Substitutions in a nanobody designed against a bacterial Bro-N domain-containing protein

The starting design was a 114-residue nanobody (VHH) that set its CDR1 and CDR2 loops against a largely helical face of the target, a bacterial Bro-N domain-containing protein. All structures and effects on binding were computational predictions, and none was measured.

Target sequence: MVDKPNKLIVFQSKEIRRIWHEDEWYYSVVDIVAALTDSTNPRDYWYKMKIRVKEEDGFEPSTVCRQLKVEAPDGKMRATDCSNTEGVLRIIQ

Starting design: QVQLVESGGGLVQAEGSLRLSCLVSGDVRYLIDLGWYRQAPGKQREFVARIRLLEPIEYADSVRGRFTISKDNSKKTLYLQMGSLQPEDTAVYYCRLAGSSDYWGQGTQVTVSS

Predicted starting complex, target first:
């Protein structure tokens, strides 16, 4: 059996974790935020972003996210917010 | 409300280099679909390079290996590093921000002399 396709992609010098789920790729939203903002604290940025999007647009980002397990820096699998390309685009409009 | 302003064009000798910049200003928070296009006199505008979210960086065959596109999110600036320039690279270069609306800059002239 061959291993799954690459679960880690590089986008503009940033690593973005992904997982194959329901016949498509889902991407770690925190990793996307890091790549789009160059933030040194992308988890905090994502937290504040969720609040801002709900307040400004009336859209809850959790509706396009799934809690999926991806590899954390310490090597353990942990659930984190993941979204497909369409969901990511809706969040960051 | 969104404005794109290119700079960095000029006259350069063949085999030379130039770096173009495109400053994005106005009501845009994230740079997710940016590109460079060019138009030589008497020709149609053609694609040069593009950065799209979650897609590989894309280059026209004619510039692959010679040009490098990049961006700085905090400065809201798109770049095009052009190396090994040839006379056929002479054109007006335009910056594009795509999305629900398309925004274009005014262009910057690049002239490559032999």

Residues were numbered sequentially along each chain, not by an antibody scheme. In the binder's CDR1, Tyr30 lay among target Leu36, Thr37, Tyr45, Met49 and Ile92, flanked by binder Arg29 and Ile32. In CDR2, Ile51 and Leu53 covered target strand residue Phe11, while binder Leu54 met target Tyr27, Ile32 and Thr85. The framework added a polar edge, where Lys71 hydrogen-bonded to target Gln12, and Asn73 to target Asp38 and the backbone of Ala35 and Leu36. This design was the first baseline. Every substitution was in the binder, and each mutant was built on the baseline and compared with it.

Mutant 1. Leu31→Val shortened a CDR1 residue that only grazed target Leu36. For this variant, the predicted affinity declined. No binding mode could be assigned with confidence. So marginal a contact did not explain the loss, although a β-branched valine may have altered the shape of the loop.

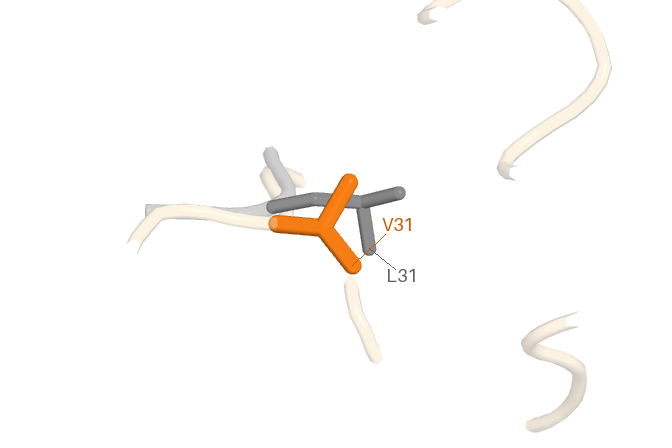
Leu31→Val, with no target residue near enough to draw; close-ups show old side chains in gray, new ones in orange and target residues in blue. Only one of the repeated predictions is pictured each time, with dashes for its possible hydrogen bonds; the text goes by what most predictions agree on, which may be fewer bonds.

Mutant 2. In Val28→Thr + Ile32→Trp + Ser100→Arg, only binder Ile32 had held a steady contact, with target Ile92. Relative to the baseline, computed binding deteriorated. The nanobody's placement became uncertain, and the effects of added polarity, bulk and charge could not be separated.

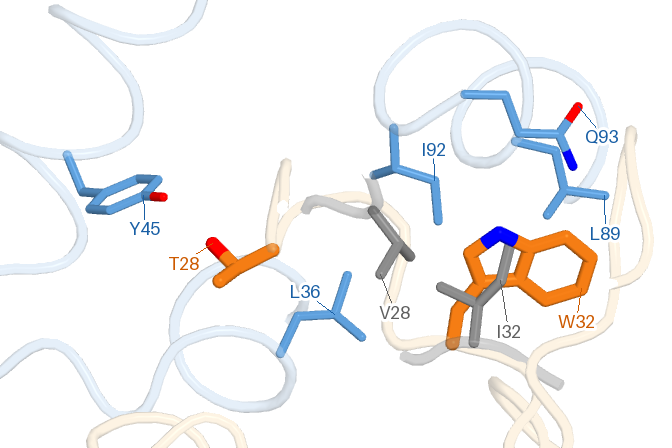
Ile32→Trp and Val28→Thr, with target Leu36, Tyr45, Leu89, Ile92 and Gln93.

Mutant 3. Tyr30→Phe + Leu34→Met + Ser100→Arg removed the hydroxyl from a tyrosine that hydrogen-bonded to target Tyr45 and Arg52, and changed two residues outside the interface. The variant showed poorer predicted binding. It had no dependable pose. Losing the hydrogen bonds may have contributed, but that change was not isolated.

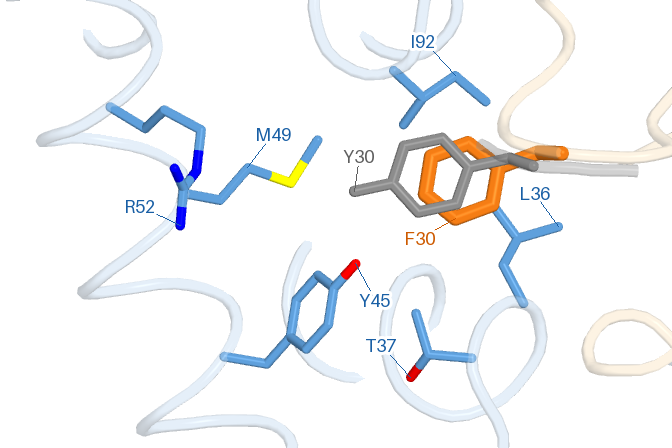
Tyr30→Phe, with target Leu36, Thr37, Tyr45, Met49, Arg52 and Ile92.

Mutant 4. Leu31→Val + Ile32→Trp + Leu34→Met altered three CDR1 residues, of which the first had brushed target Leu36 and the second had rested against target Ile92. Under these substitutions, the modelled interface became far weaker. No new contacts could be trusted. Changing several neighbouring side chains at once may have disturbed how the loop presented binder Tyr30.

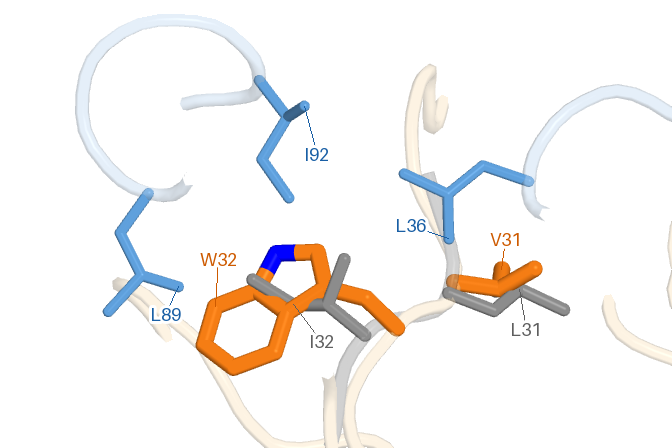
Ile32→Trp and Leu31→Val, with target Leu36, Leu89 and Ile92.

Mutant 5. Leu34→Met alone replaced a residue that made no consistent contact with the target. For this variant, the predicted affinity held steady, and the substitution was not kept. Methionine also stayed clear of the target, suggesting that either hydrophobic side chain served while the position lay outside the interface.

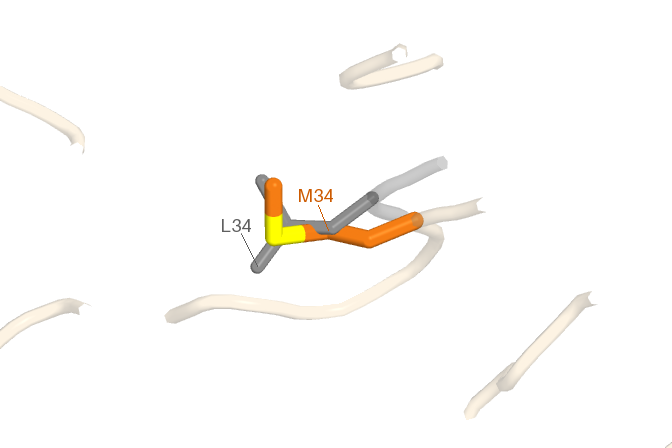
Leu34→Met, with no target residue near enough to draw.

Mutant 6. Arg29→Tyr replaced a side chain that formed a salt bridge with target Glu56 while lying against the like-charged target Arg52. Relative to the baseline, predicted binding deteriorated. The mutant could not be placed reliably. In this pose, the salt bridge was probably worth more than any relief from charge repulsion.

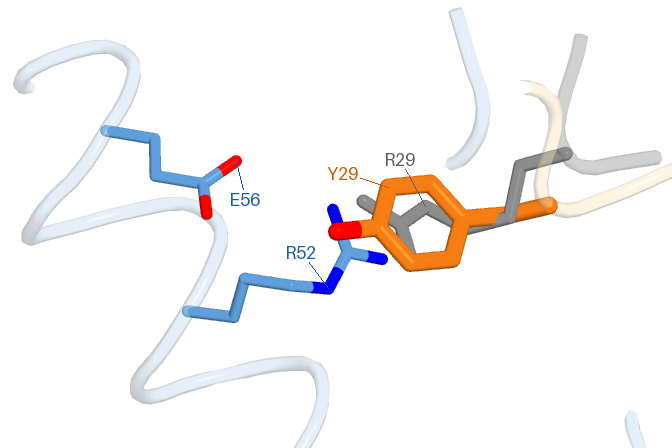
Arg29→Tyr, with target Arg52 and Glu56.

Mutant 7. Leu31→Val + Ser100→Arg changed the leucine that skimmed target Leu36 and a CDR3 serine with no stable target partner. The variant showed much poorer computed binding. Its orientation was unresolved. The loss exceeded that for Leu31→Val alone, so the arginine apparently offered no compensation in this setting.

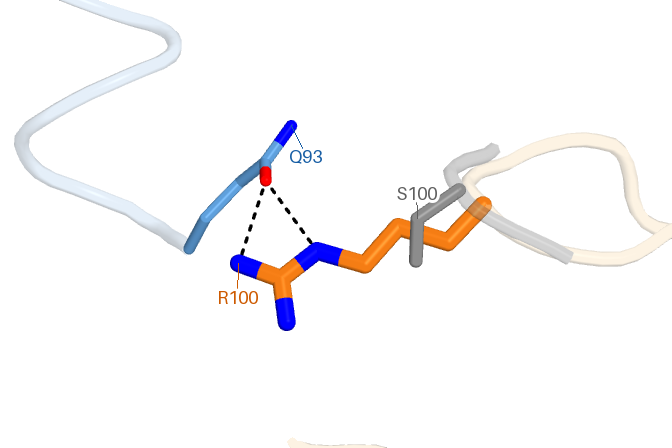
Ser100→Arg, with target Gln93.

Mutant 8. Tyr30→Phe + Leu31→Val altered the ring lodged among the target helices and its neighbour at the edge of target Leu36. Under this pair, the predicted interface became weaker. No well-defined complex emerged. Because Leu31→Val alone had fared similarly, the loss could not be assigned to the missing hydroxyl.

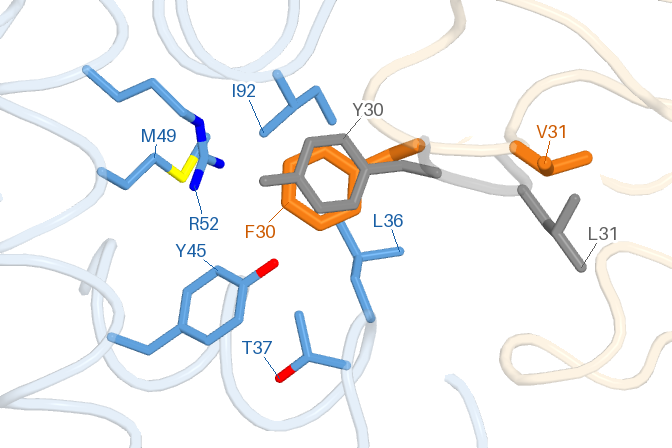
Tyr30→Phe and Leu31→Val, with target Leu36, Thr37, Tyr45, Met49, Arg52 and Ile92.

Mutant 9. Ile51→Leu + Arg52→Glu + Leu54→Phe changed CDR2, where Ile51 had contacted target Phe11 and Gln12, Arg52 had just reached target Phe11, and Leu54 had nestled against target Tyr27, Ile32 and Thr85. For this variant, the predicted affinity declined sharply. Its contacts could not be determined. The charge reversal, a ring too large for the leucine's site, or altered branching at position 51 could each have contributed.

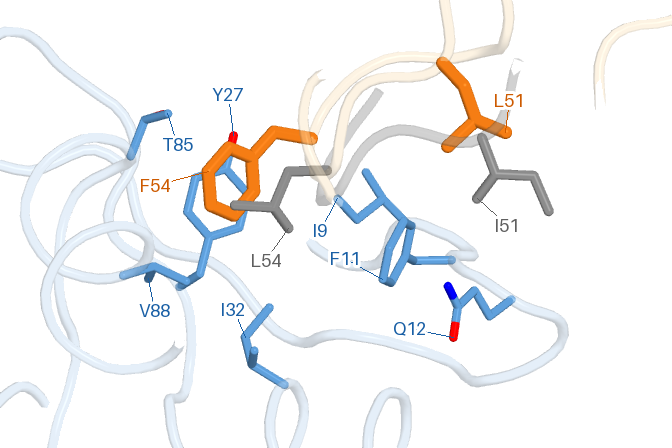
Leu54→Phe and Ile51→Leu, with target Ile9, Phe11, Gln12, Tyr27, Ile32, Thr85 and Val88.

Mutant 10. Leu31→Val + Ile32→Trp + Ser100→Arg replaced the CDR1 residues beside target Leu36 and Ile92, along with the uninvolved CDR3 serine. Relative to the baseline, still the starting design, modelled binding deteriorated greatly. The binding mode was uncertain. The result resembled that of mutant 7, suggesting that tryptophan could not rescue the other two substitutions.

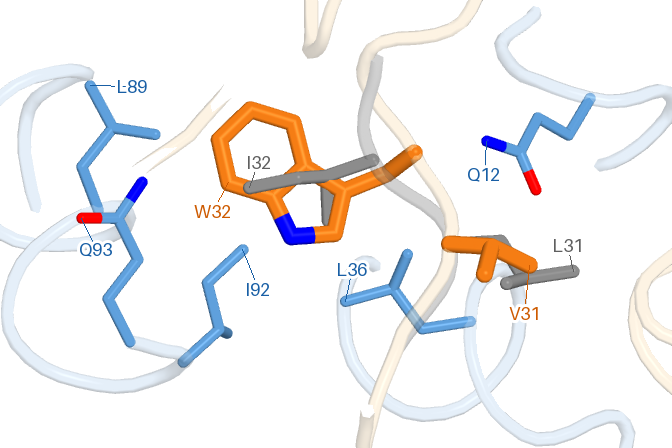
Ile32→Trp and Leu31→Val, with target Gln12, Leu36, Leu89, Ile92 and Gln93.

Mutant 11. Arg52→Lys preserved the positive charge of a CDR2 residue in glancing contact with target Phe11. The variant showed better predicted binding and became the baseline. Lysine touched Phe11 just as lightly, so the contacts did not explain the gain. Its smaller end group may have been easier to accommodate within the loop.

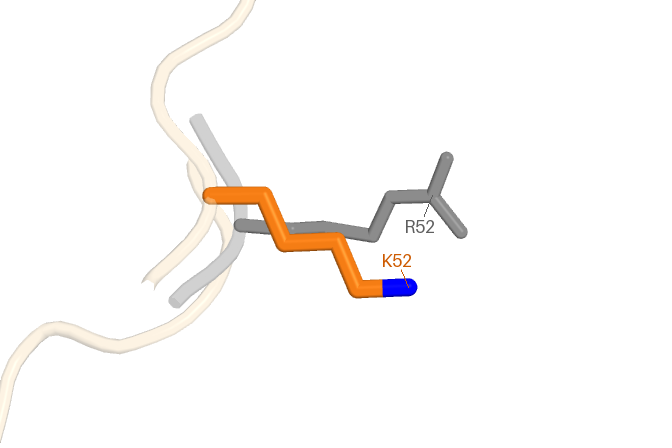
Binder Arg52→Lys, with no target residue near enough to draw.

Mutant 12. Tyr30→Phe + Ile32→Trp + Ser100→Arg was made on the Lys52 baseline. There, Tyr30 contacted target Leu36, Thr37, Met49 and Ile92 and hydrogen-bonded to target Arg52, binder Ile32 met target Ile92, and Ser100 had no steady partner. Under these substitutions, the computed interface became stronger, and all three were carried forward. Phe30 lost the hydrogen bond but kept the packing and added target Tyr45, while Trp32 spread across target Leu89, Ile92 and Gln93. Arg100 formed a salt bridge with target Asp57 and lay against target Gln93, hydrogen-bonding to its backbone. Binder Arg29 also engaged Asp57 and the Gln93 backbone, and no longer leaned on target Arg52. Broader nonpolar burial and better charge pairing probably helped, although no single substitution could be credited. Subsets had fared poorly in earlier combinations, suggesting a dependence on the surrounding sequence.

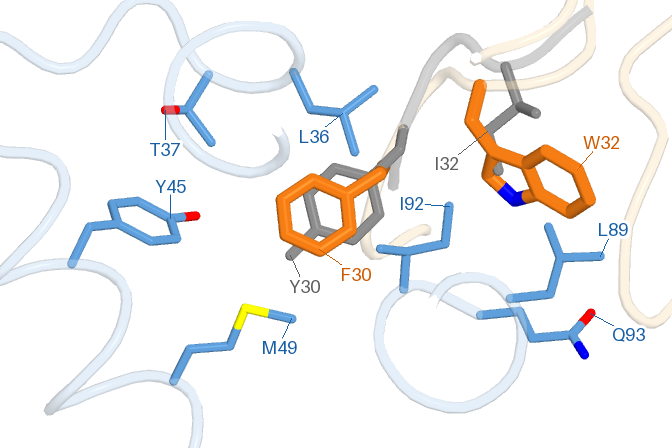
Tyr30→Phe and Ile32→Trp, with target Leu36, Thr37, Tyr45, Met49, Leu89, Ile92 and Gln93.

Mutant 13. Val28→Thr exchanged a methyl group for a hydroxyl at a CDR1 position without a persistent target contact. For this variant, the predicted affinity declined steeply. Thr28 made no steady contact either, but binder Asp72 came near the like-charged target Asp38, and binder Lys71 lost its packing against target Phe11. These distant changes suggested an indirect effect, without clearly accounting for its size.

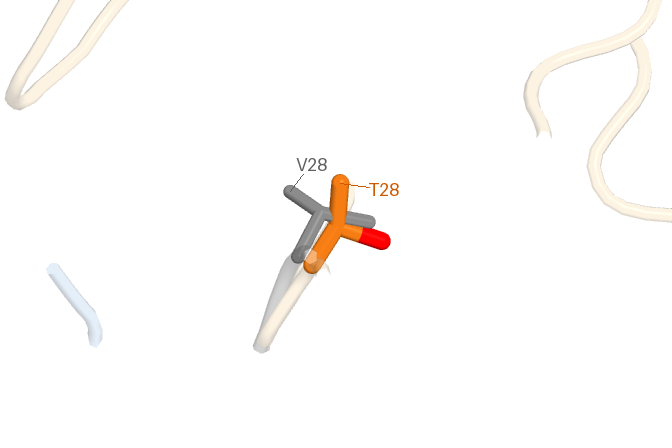
Val28→Thr, with no target residue near enough to draw.

Mutant 14. Val28→Thr + Leu31→Val combined the same substitution with shortening of the leucine that still grazed target Leu36. Relative to the baseline, predicted binding improved, and both substitutions were retained. The nanobody shifted on the target. Thr28 lightly touched target Leu36, and Val31 brushed target Phe11, Gln12 and Leu36. Binder Phe30 gained a backbone-to-backbone hydrogen bond with Leu36, and Trp32 settled against that same residue. Binder Arg29 moved onto target Thr37, giving up its salt bridges to Glu56 and Asp57 and its hydrogen bond to Gln93. Each substitution had been unfavorable alone, Leu31→Val on an earlier baseline, so the pair probably acted jointly by reseating CDR1.

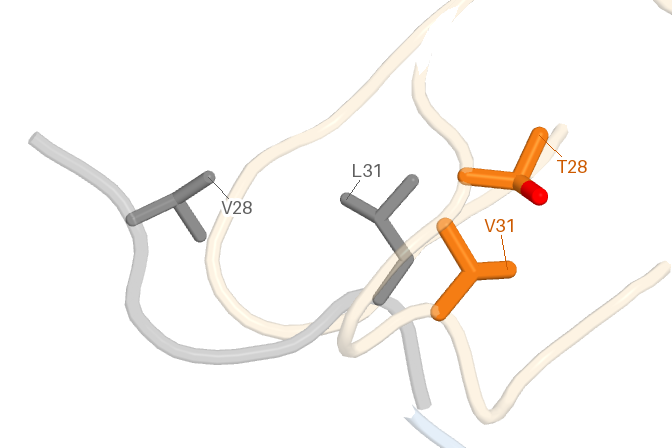
Leu31→Val and Val28→Thr, with no target residue near enough to draw.

Mutant 15. Asp33→Glu lengthened an acidic CDR1 residue that had no regular contact with the target. The variant showed essentially unchanged computed binding and was not adopted. Glu33 likewise stayed out of the interface, which probably explained the tolerance, although binder Trp32 lost its contact with target Leu36.

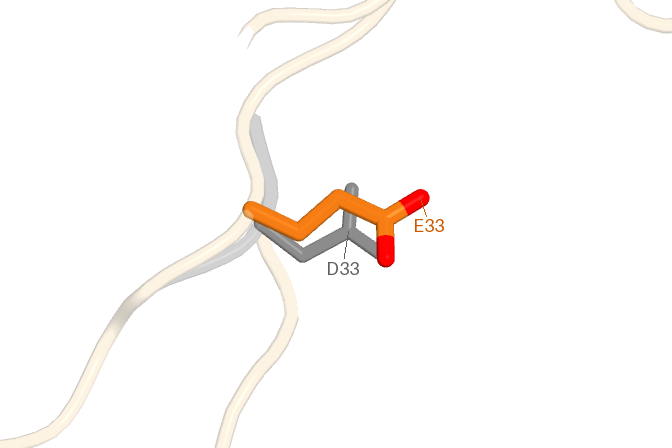
Asp33→Glu, with no target residue near enough to draw.

Mutant 16. Leu34→Met was made again, now on a baseline in which Leu34 rested against target Phe11. Under this substitution, the predicted interface became far weaker. The mutant had no reliable placement. The contrast with mutant 5 suggested that leucine's branched shape mattered once it met the aromatic ring, where the longer, more flexible methionine was a poor replacement.

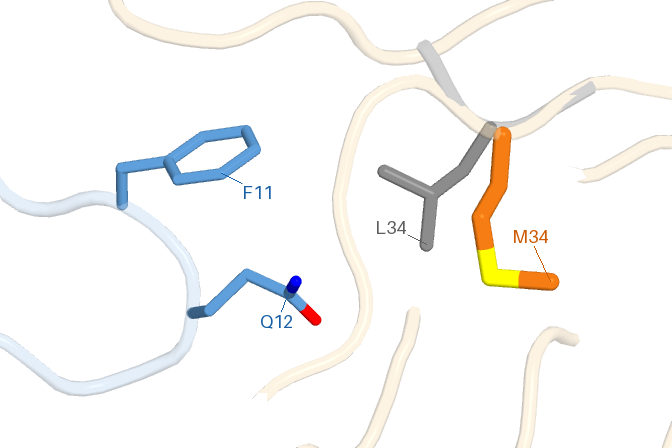
Leu34→Met laid onto the baseline pose, with target Phe11 and Gln12.

Mutant 17. Arg100→Ser restored the original CDR3 residue. The arginine had lain against target Gln93 and hydrogen-bonded to the backbone of Ile92 and Gln93, though close to the like-charged target Arg52. For this variant, the predicted affinity declined sharply, and the baseline was kept. No trustworthy pose remained. Serine was probably too short to reach the end of the target chain, and those contacts appeared to outweigh the repulsion.

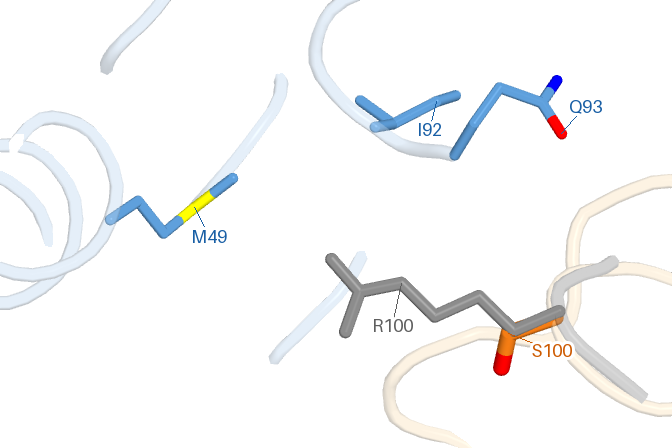
Arg100→Ser laid onto the baseline pose, with target Met49, Ile92 and Gln93.

The best design was mutant 14, which carried Val28→Thr + Tyr30→Phe + Leu31→Val + Ile32→Trp + Arg52→Lys + Ser100→Arg. Its interface was modelled with confidence, and its predicted binding was far better than that of the starting design.

Final design: QVQLVESGGGLVQAEGSLRLSCLVSGDTRFVWDLGWYRQAPGKQREFVARIKLLEPIEYADSVRGRFTISKDNSKKTLYLQMGSLQPEDTAVYYCRLAGRSDYWGQGTQVTVSS

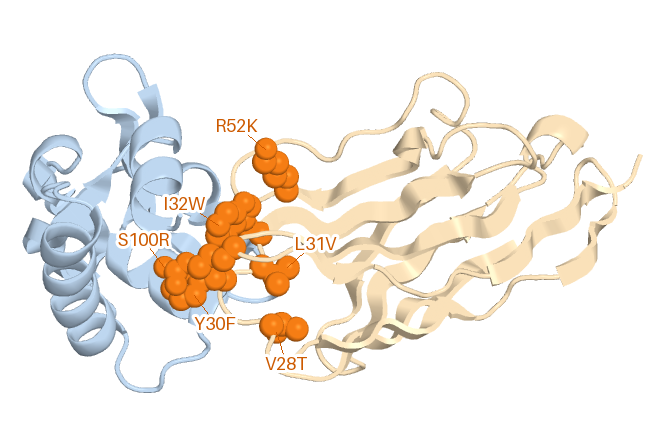
The whole final complex, with the target in pale blue, the binder in pale orange and side chains that differ from the start as orange spheres.

Overall, the predictions favored a hydrophobic core with hydrogen bonds at its edges. In CDR1, that meant aromatic side chains, with Phe30 among target Leu36, Thr37, Tyr45, Met49 and Ile92, and Trp32 over target Leu36, Ile92 and Gln93. Binder leucines covered the adjoining surface, Leu34 on target Phe11, Leu53 on target Phe11, Ile32 and Leu36, and Leu54 on target Tyr27, Ile32, Thr85 and Val88. At the edges, a long hydrogen-bond donor, Arg100, held the backbone of target Ile92 and Gln93, while framework Lys71 and Asn73 engaged the target loop at Gln12 and Ser13. Lysine was preferred to arginine at binder position 52, and Thr28 and Val31 were favored as a pair once the other substitutions were in place.

The predictions argued against introducing either member of that pair alone, shortening Arg100 to serine, or placing methionine at position 34 once it faced target Phe11. In the starting design, they also disfavored tyrosine at position 29 and the combination of Leu51, Glu52 and Phe54 in CDR2.